# Shaping a nanobody against a Campylobacter regulator

The surface this nanobody covers runs from helices across short strands and their connecting loops, mixing hydrophobic side chains with polar and charged ones. It belongs to a putative two-component regulator from Campylobacter sputorum, of which the sequence may be a single domain.

Target: MSLNEHKLLWLFIHNIDKIVSYDMINEYVYFGKDTQKSSIHNAITRLKKSLGDIDIINIPSIGYTLKKYKE

Starting nanobody: QVQLQESGGGLVQAGGSLRLSCAASGGISSRYMVGWFRQAPGKEREFVAASFWGRGMTYYADSVRGRFTISRDNAKNTVYLEMNSLKPEDTAVYYCAAARIDDDSDDPDSTWDFWGQGTQVTVSS

Structure prediction before any mutation:
């Protein structure tokens, strides 16, 4: 798991059931750089592969959320 | 075409409650997320709440979590936003919007393509 994937995981587990916005991801994971949404999507996809059945859901244009339990 | 029409806005005192309705028509399906946005005068439009049309998963902005509830009536093709413990800062035009989610994936190209006309909510102190 890469450094950026580790930072993403930390950000999500400290914000379970909350929205992790694209701005939050840019600030925490990418040091304030305006990172392309496709790059963020790819990082989240790799994180999900590393962790198995984890429920990270895209909220279009807004960001992502990690749900505590699958519904 | 997906069409959305909001209703239920109005004037309410702080601490009060309102329920907004968003009637959907024109081919909305389980591949859609339906949500609420709001825009106060002089501010950018902000996300409030969302739900998948065909699923029970819901999402809320932190500012409204615990006070607002999004729900759905499939028989009426209608999404509701139940707003409780209203504050003056909740004053805004509230918009219903729909976004296509192609396969329930983390697709970053999904967008909110369909919008209602908006309904005014005013919370007086």
């Amino acid at each position: 798991m890469s450094l950026n994937e580790h930072k993403l995981l930390w950000l999500f587990i400290h914000n379970i059931d909350k929205i992790v916005s694209y701005d939050m991801i840019n600030e925490y994971v990418y040091f304030g750089k305006d990172t392309q949404k496709s790059s963020i999507h790819n990082a989240i996809t790799r994180l999900k592969k590393s962790l198995g059945d984890i429920d990270i859901i895209n909220i279009p244009s807004i960001g992502y959320t990690l749900k505590k339990y699958k519904e | 075409q997906v069409q959305l029409q909001e209703s239920g806005g109005g004037l309410v005192q702080a601490g009060g409650s309102l329920r907004l309705s968003c009637a959907a028509s024109g081919g909305i399906s389980s591949r859609y997320m339906v949500g609420w946005f709001r825009q106060a005068p002089g501010k950018e439009r902000e996300f409030v709440a969302a739900s998948f049309w065909g699923r029970g998963m819901t999402y809320y902005a932190d500012s409204v979590r615990g006070r607002f509830t999004i729900s759905r009536d499939n028989a009426k093709n209608t999404v509701y936003l139940e707003m409780n413990s209203l504050k003056p800062e909740d004053t805004a035009v509230y918009y219903c919007a729909a976004a296509r989610i192609d396969d329930d994936s983390d697709d970053p190209d999904s967008t909110w393509d369909f919008w209602g006309q908006g309904t005014q909510v005013t919370v007086s102190s």

Every structure and binding outcome here is a computed prediction, and none has been measured. Numbering runs sequentially along each chain and follows no antibody scheme. The starting nanobody, our first running best, cannot be placed on the target with confidence.

## M57S and D109Y

The sequence containing M57S and D109Y is predicted to bind more tightly, and becomes the running best. There is now a defined complex: S57 in CDR2 hydrogen-bonds to target E71, and Y109 in CDR3 rests against target S38. A small hydroxyl suits a carboxylate partner, and a ring offers a broad surface to a helix, but the two arrive together, so neither can take the credit.

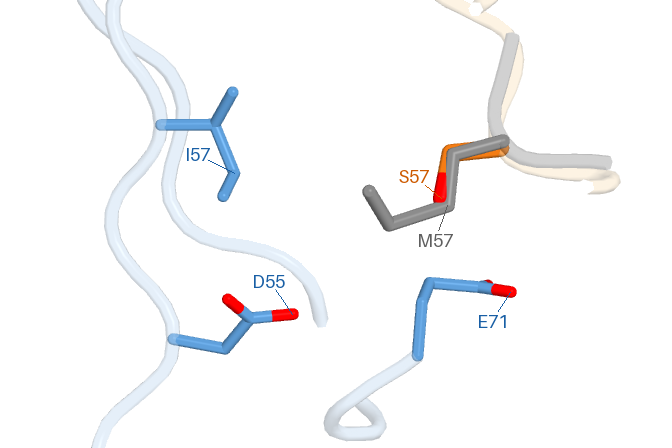
M57S near target D55, I57 and E71, with the old side chain gray, the new one orange and target residues blue. Each close-up shows one of several predicted models, with close polar atoms joined by dashes; the description keeps to bonds found in a majority of the models.

## M33I and S110N

Compared with the running best, the binder carrying M33I and S110N shows about the same predicted affinity, so neither is kept. In CDR1, residue 33 shifts from target I59 to P60, while N110 in CDR3 only grazes the P60 that serine lay against. Binder R55 gains a salt bridge to target D55, but hydrogen bonds to target K67 and D17 go. The changes may simply cancel.

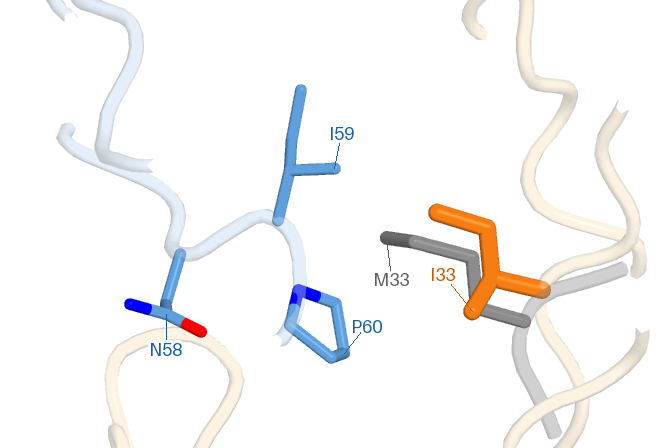
M33I beside target N58, I59 and P60.

## D106H and W112V

The CDR3 pair D106H and W112V brings a large predicted loss of binding and is discarded. Binder D106 lay against target H41, hydrogen-bonded to it through the backbone and formed a salt bridge with K48. Binder W112 covered target P60 and hydrogen-bonded to its backbone. The variant has no reliable placement, and either the missing charge or the missing indole could be responsible.

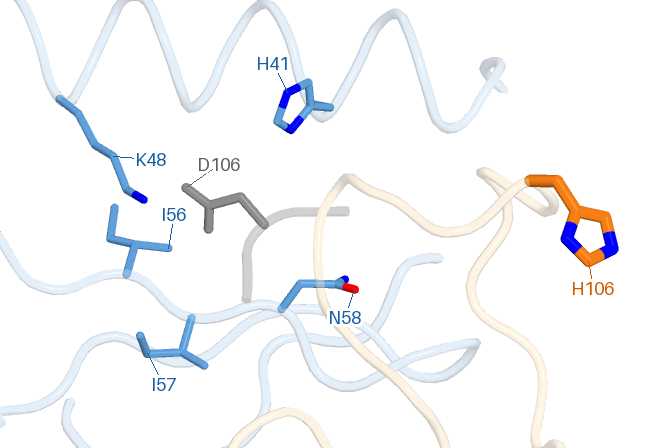
D106H laid onto the earlier design's pose, near target H41, K48 and N58.

## S105N and D113P

Predicted binding with S105N and D113P holds about level, and the running best stays. In CDR3, residue 105 trades a main-chain hydrogen bond with target N58 for packing against it, while residue 113 makes no lasting contact in either form. Binder P108 and Y109 pick up target S38 and K37 respectively, but D106 loses its salt bridge to target K48.

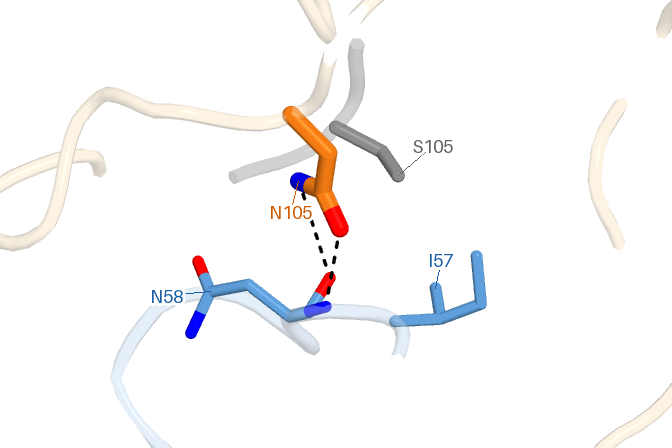
S105N beside target I57 and N58.

## F52R

Set against the running best, the F52R variant is predicted to bind better, and is carried forward. This CDR2 phenylalanine lay against target I57, whereas the arginine has no persistent partner, so the local contacts do not explain the gain. The benefit may be indirect: binder Y109 now reaches target K37 and hydrogen-bonds to the backbone of S38.

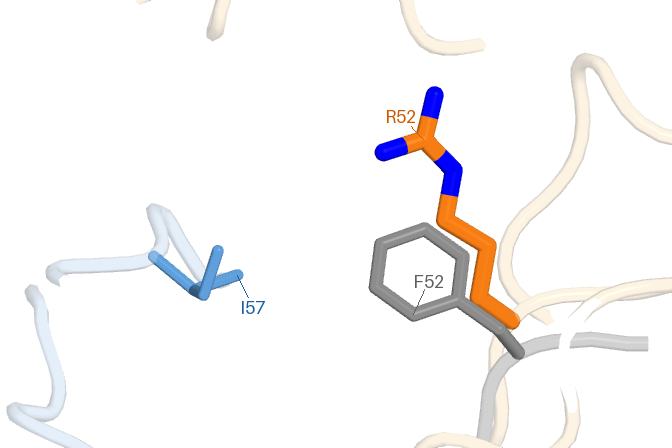
F52R beside target I57.

## D107V

The sequence containing D107V is expected to bind more loosely and is dropped. This CDR3 aspartate only brushes target N58, and valine does little more at N58 and H41. Meanwhile binder Y109 loses both its K37 contact and its S38 hydrogen bond. I suspect the aspartate helps shape the loop that presents the tyrosine.

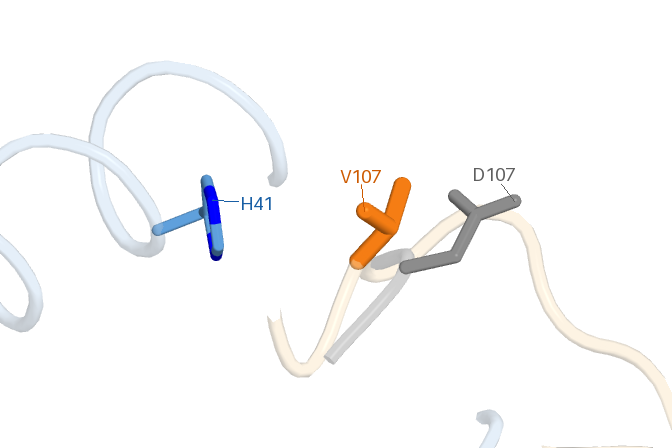
D107V near target H41.

## M33K and Y109F

With M33K and Y109F, the binder shows a large loss of predicted affinity, and both are rejected. The complex can no longer be modelled reliably. Lysine brings a charge to where methionine touched the nonpolar target P60, and phenylalanine removes the hydroxyl from the residue engaging target K37 and S38. Either could be costly, and this design cannot separate them.

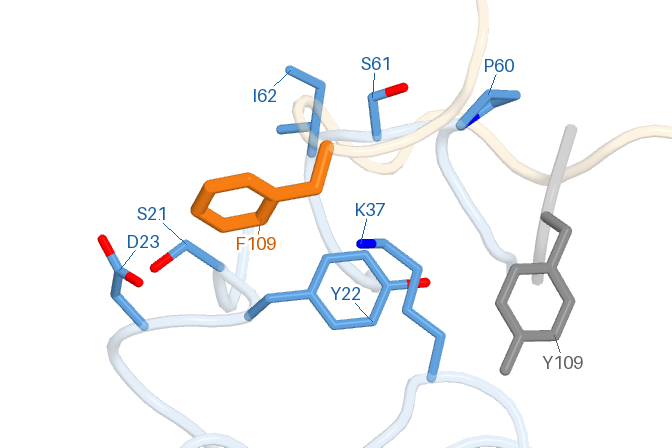
Y109F laid onto the earlier design's pose, near target Y22, K37, P60 and I62.

## S105N and S110A

Together, S105N and S110A give a predicted gain in binding and enter the running best. Binder N105 lies against target N58, where serine had no stable contact at this stage. A110 keeps the contact with target P60, and a methyl plausibly suits proline better than a hydroxyl does. Binder M33 adds target I59, although D106 loses K48. S105N was neutral alongside D113P, but the partner and background differ, so we cannot assign the gain to alanine.

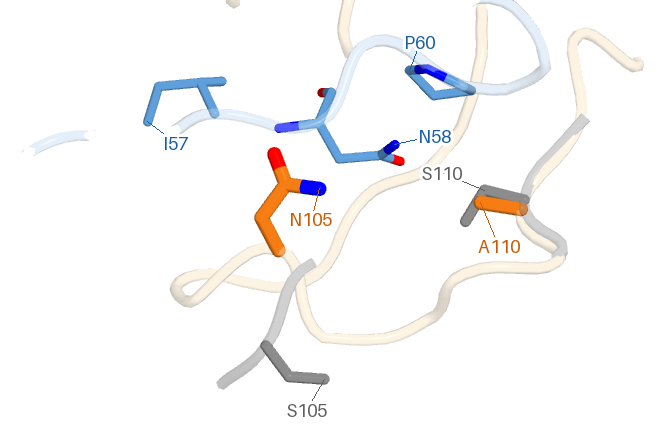
S110A and S105N with target I57, N58 and P60.

## S57H and T58D

Modelled binding worsens with S57H and T58D in CDR2, and they are set aside. Histidine touches target K67 and E71 and bonds to the Y69 backbone, but serine's hydrogen bond to E71 disappears. Binder D58 only skims target K67, losing threonine's backbone hydrogen bond. A favorable-looking charge pair yields no salt bridge, though the fault could lie with either substitution.

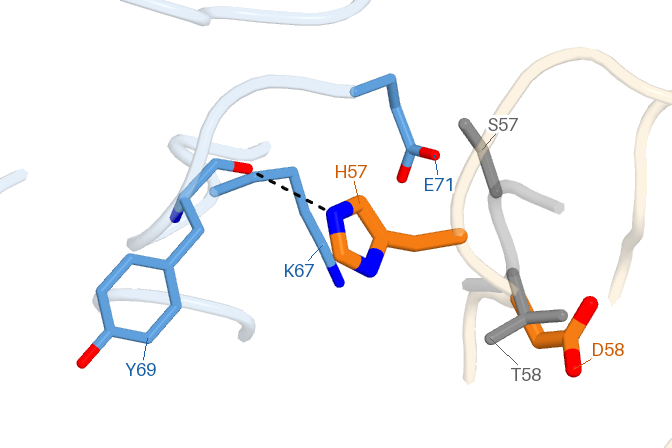
S57H and T58D near target K67, Y69 and E71.

## Y109T

The Y109T variant is predicted to be inferior to the running best and is not retained. Tyrosine lay across target K37 and S38 and bonded to the S38 backbone, while threonine keeps none of this. New contacts from binder N105 and D106 do not compensate. A hydroxyl alone is apparently insufficient without the reach and surface of the ring.

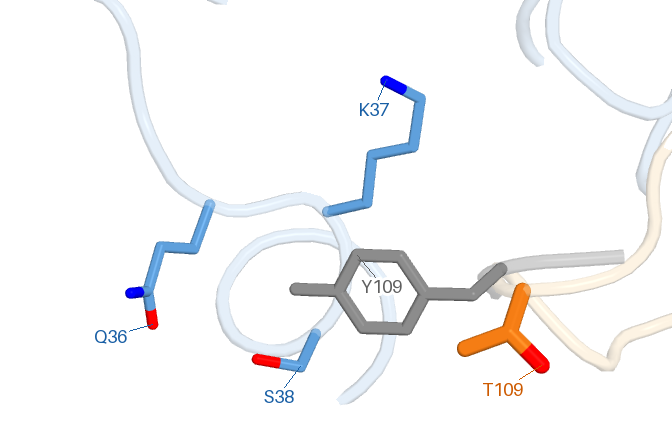
Y109T facing target Q36, K37 and S38.

## D107L and Y109L

The sequence containing D107L and Y109L is predicted to bind far more loosely and is abandoned. Binder L109 loses the tyrosine's hold on target K37 and S38, and residue 107 swaps a glancing contact with target N58 for one with H41. CDR2 also loosens from target E71. Aliphatic bulk seems a poor replacement for tyrosine, though both substitutions may contribute.

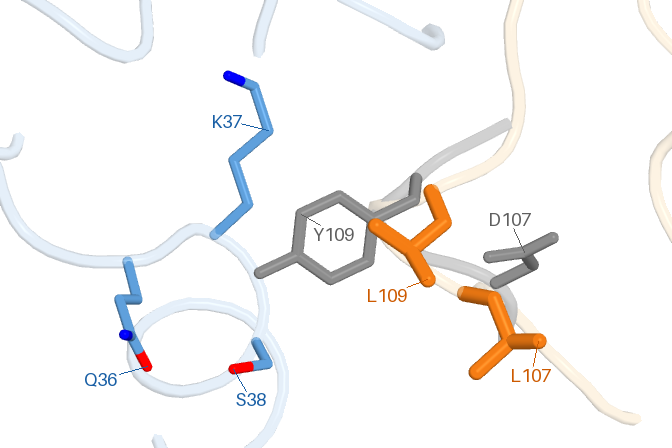
Y109L and D107L, with target Q36, K37 and S38.

## D106Y

The binder carrying D106Y shows lower predicted affinity than the running best, which stands. By now D106 makes only marginal contact with target H41, and tyrosine does no better. Binder Y109 loses its hydrogen bond to target S38, suggesting that a bulky ring at 106 disturbs the loop.

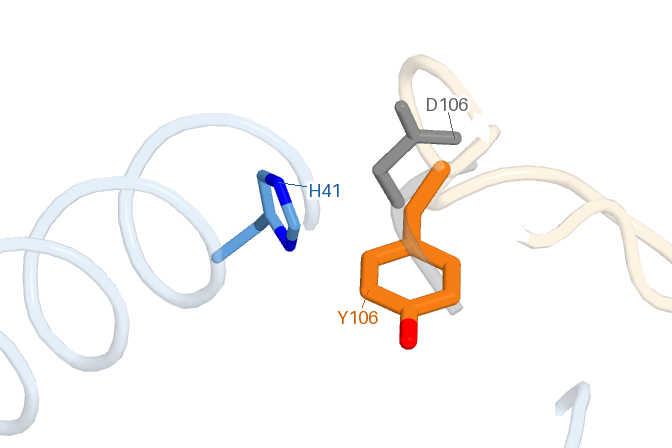
D106Y beside target H41.

## D106E

D106E makes no appreciable difference to predicted binding and is not adopted. The longer acid reaches target K48 for a salt bridge, lies against H41 and makes a backbone hydrogen bond to it. However, binder S57 and Y59 lose their hydrogen bonds to target E71, so a gain at one edge may be paid for at the other.

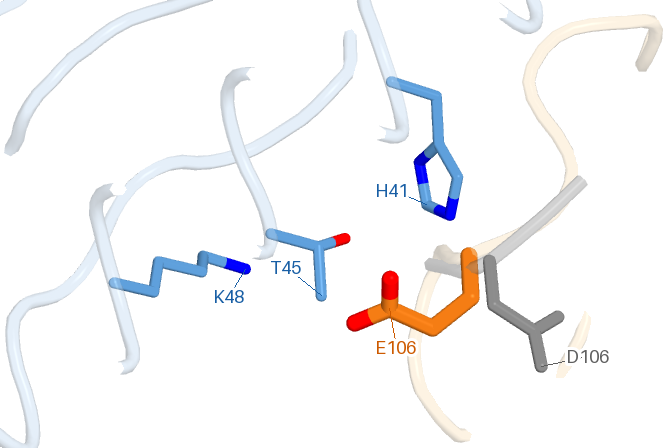
D106E with target H41, T45 and K48.

## D107L

Computed binding worsens with D107L alone, so the aspartate stays. Leucine makes real contact with target N58 and P60, but binder M33 loses target I59, S57 loses its packing against E71, and Y59 leaves K67. As with valine, a hydrophobic side chain here seems to unsettle contacts elsewhere.

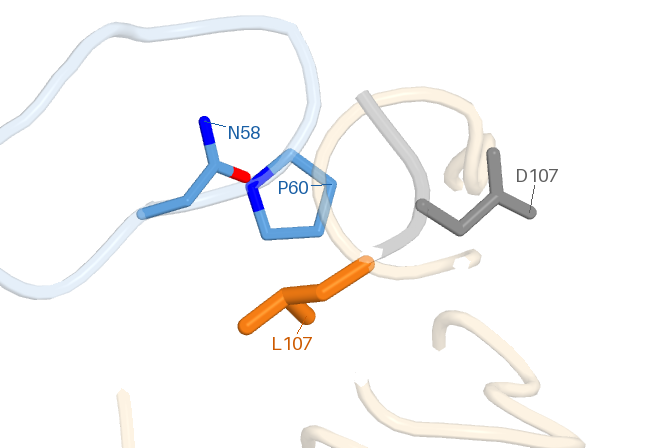
D107L beside target N58 and P60.

## T58S

Against the running best, the T58S variant is indistinguishable in predicted binding, and threonine is retained. The backbone hydrogen bond to target K67 survives, so the methyl group appears dispensable.

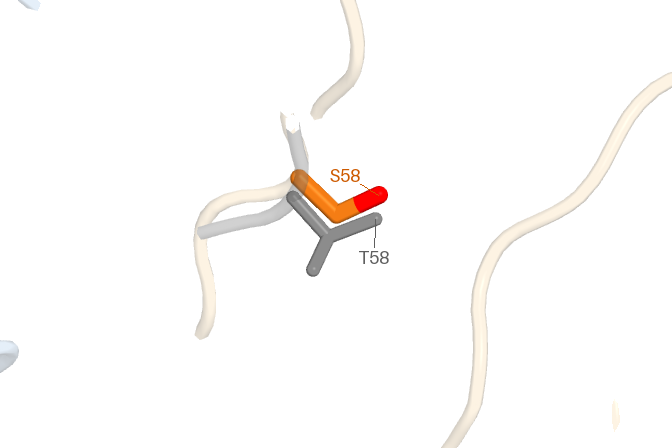
T58S, with no target residue close enough to be drawn.

## D106S

The sequence containing D106S is predicted to bind about as tightly, leaving the running best unchanged. Serine turns a faint contact with target H41 into a backbone hydrogen bond, while binder S57 and Y59 slacken their hold on target E71. The negative charge at 106 appears unnecessary in this background.

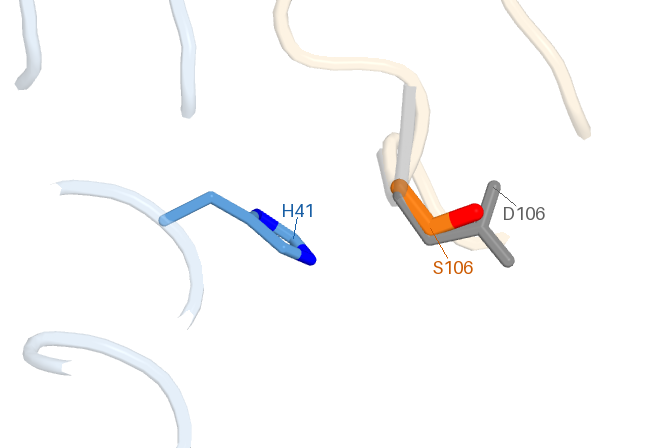
D106S beside target H41.

## Y59F

The binder carrying Y59F shows a gain in predicted affinity and becomes the running best. This CDR2 ring stays against target I57, I59 and T65, giving up its K67 contact and its hydrogen bond to E71. Elsewhere, binder D106 settles against target H41 and binder D62 leaves K18. Without the hydroxyl, the ring may sit more comfortably on this largely hydrophobic patch.

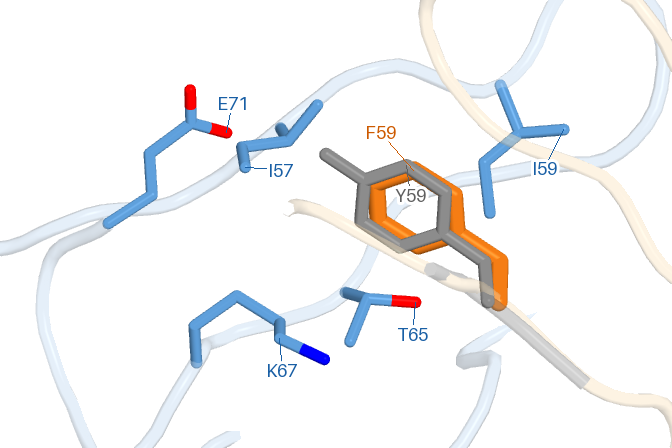
Y59F among target I57, I59, T65, K67 and E71.

## The resulting nanobody

The overall best design carries F52R, M57S, Y59F, S105N, D109Y and S110A. It is predicted to bind far better than the start, with a confidently modelled interface.

Final sequence: QVQLQESGGGLVQAGGSLRLSCAASGGISSRYMVGWFRQAPGKEREFVAASRWGRGSTFYADSVRGRFTISRDNAKNTVYLEMNSLKPEDTAVYYCAAARIDDDNDDPYATWDFWGQGTQVTVSS

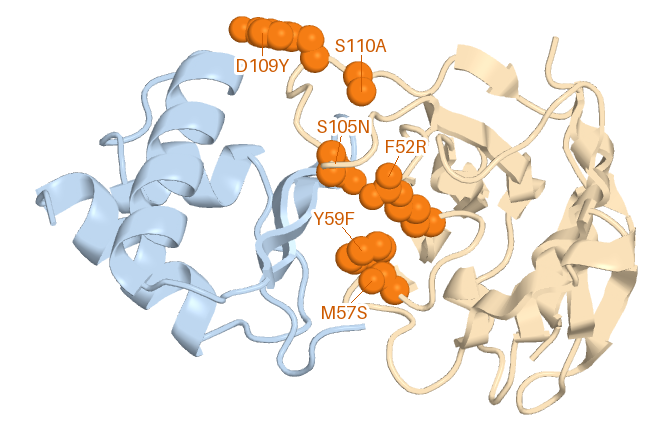
The whole final complex, with the target pale blue, the binder pale orange and side chains that differ from the start as orange spheres.

## What this target wants

The predictions favor a nonpolar cover over target I57, I59, P60 and I62. Binder F59 and the framework residues F37 and F47 supply aromatic surface, while M33, A99, I101, A110 and W112 gather around target P60. The framework contacts were never varied, and M33 and W112 were changed only in pairs, so their individual importance is inferred.

Around that center, the predictions favor polar contacts. Tyrosine at binder 109 engages target Q36, K37 and S38, and every design replacing it fares worse. Binder N105 meets target N58. In CDR2, R55 and a small S57 hold target E71, while threonine or serine at 58 preserves the backbone bond to K67. Arginine is preferred to phenylalanine at binder 52, despite making no lasting contact.

The predictions argue against valine or leucine in place of binder D107, and against tyrosine at 106, where aspartate, glutamate and serine all serve. They also disfavor the pairs M33K with Y109F, D106H with W112V, and S57H with T58D. Above all, they favor substitutions that leave the rest of the interface seated, since a new local contact often comes with losses elsewhere.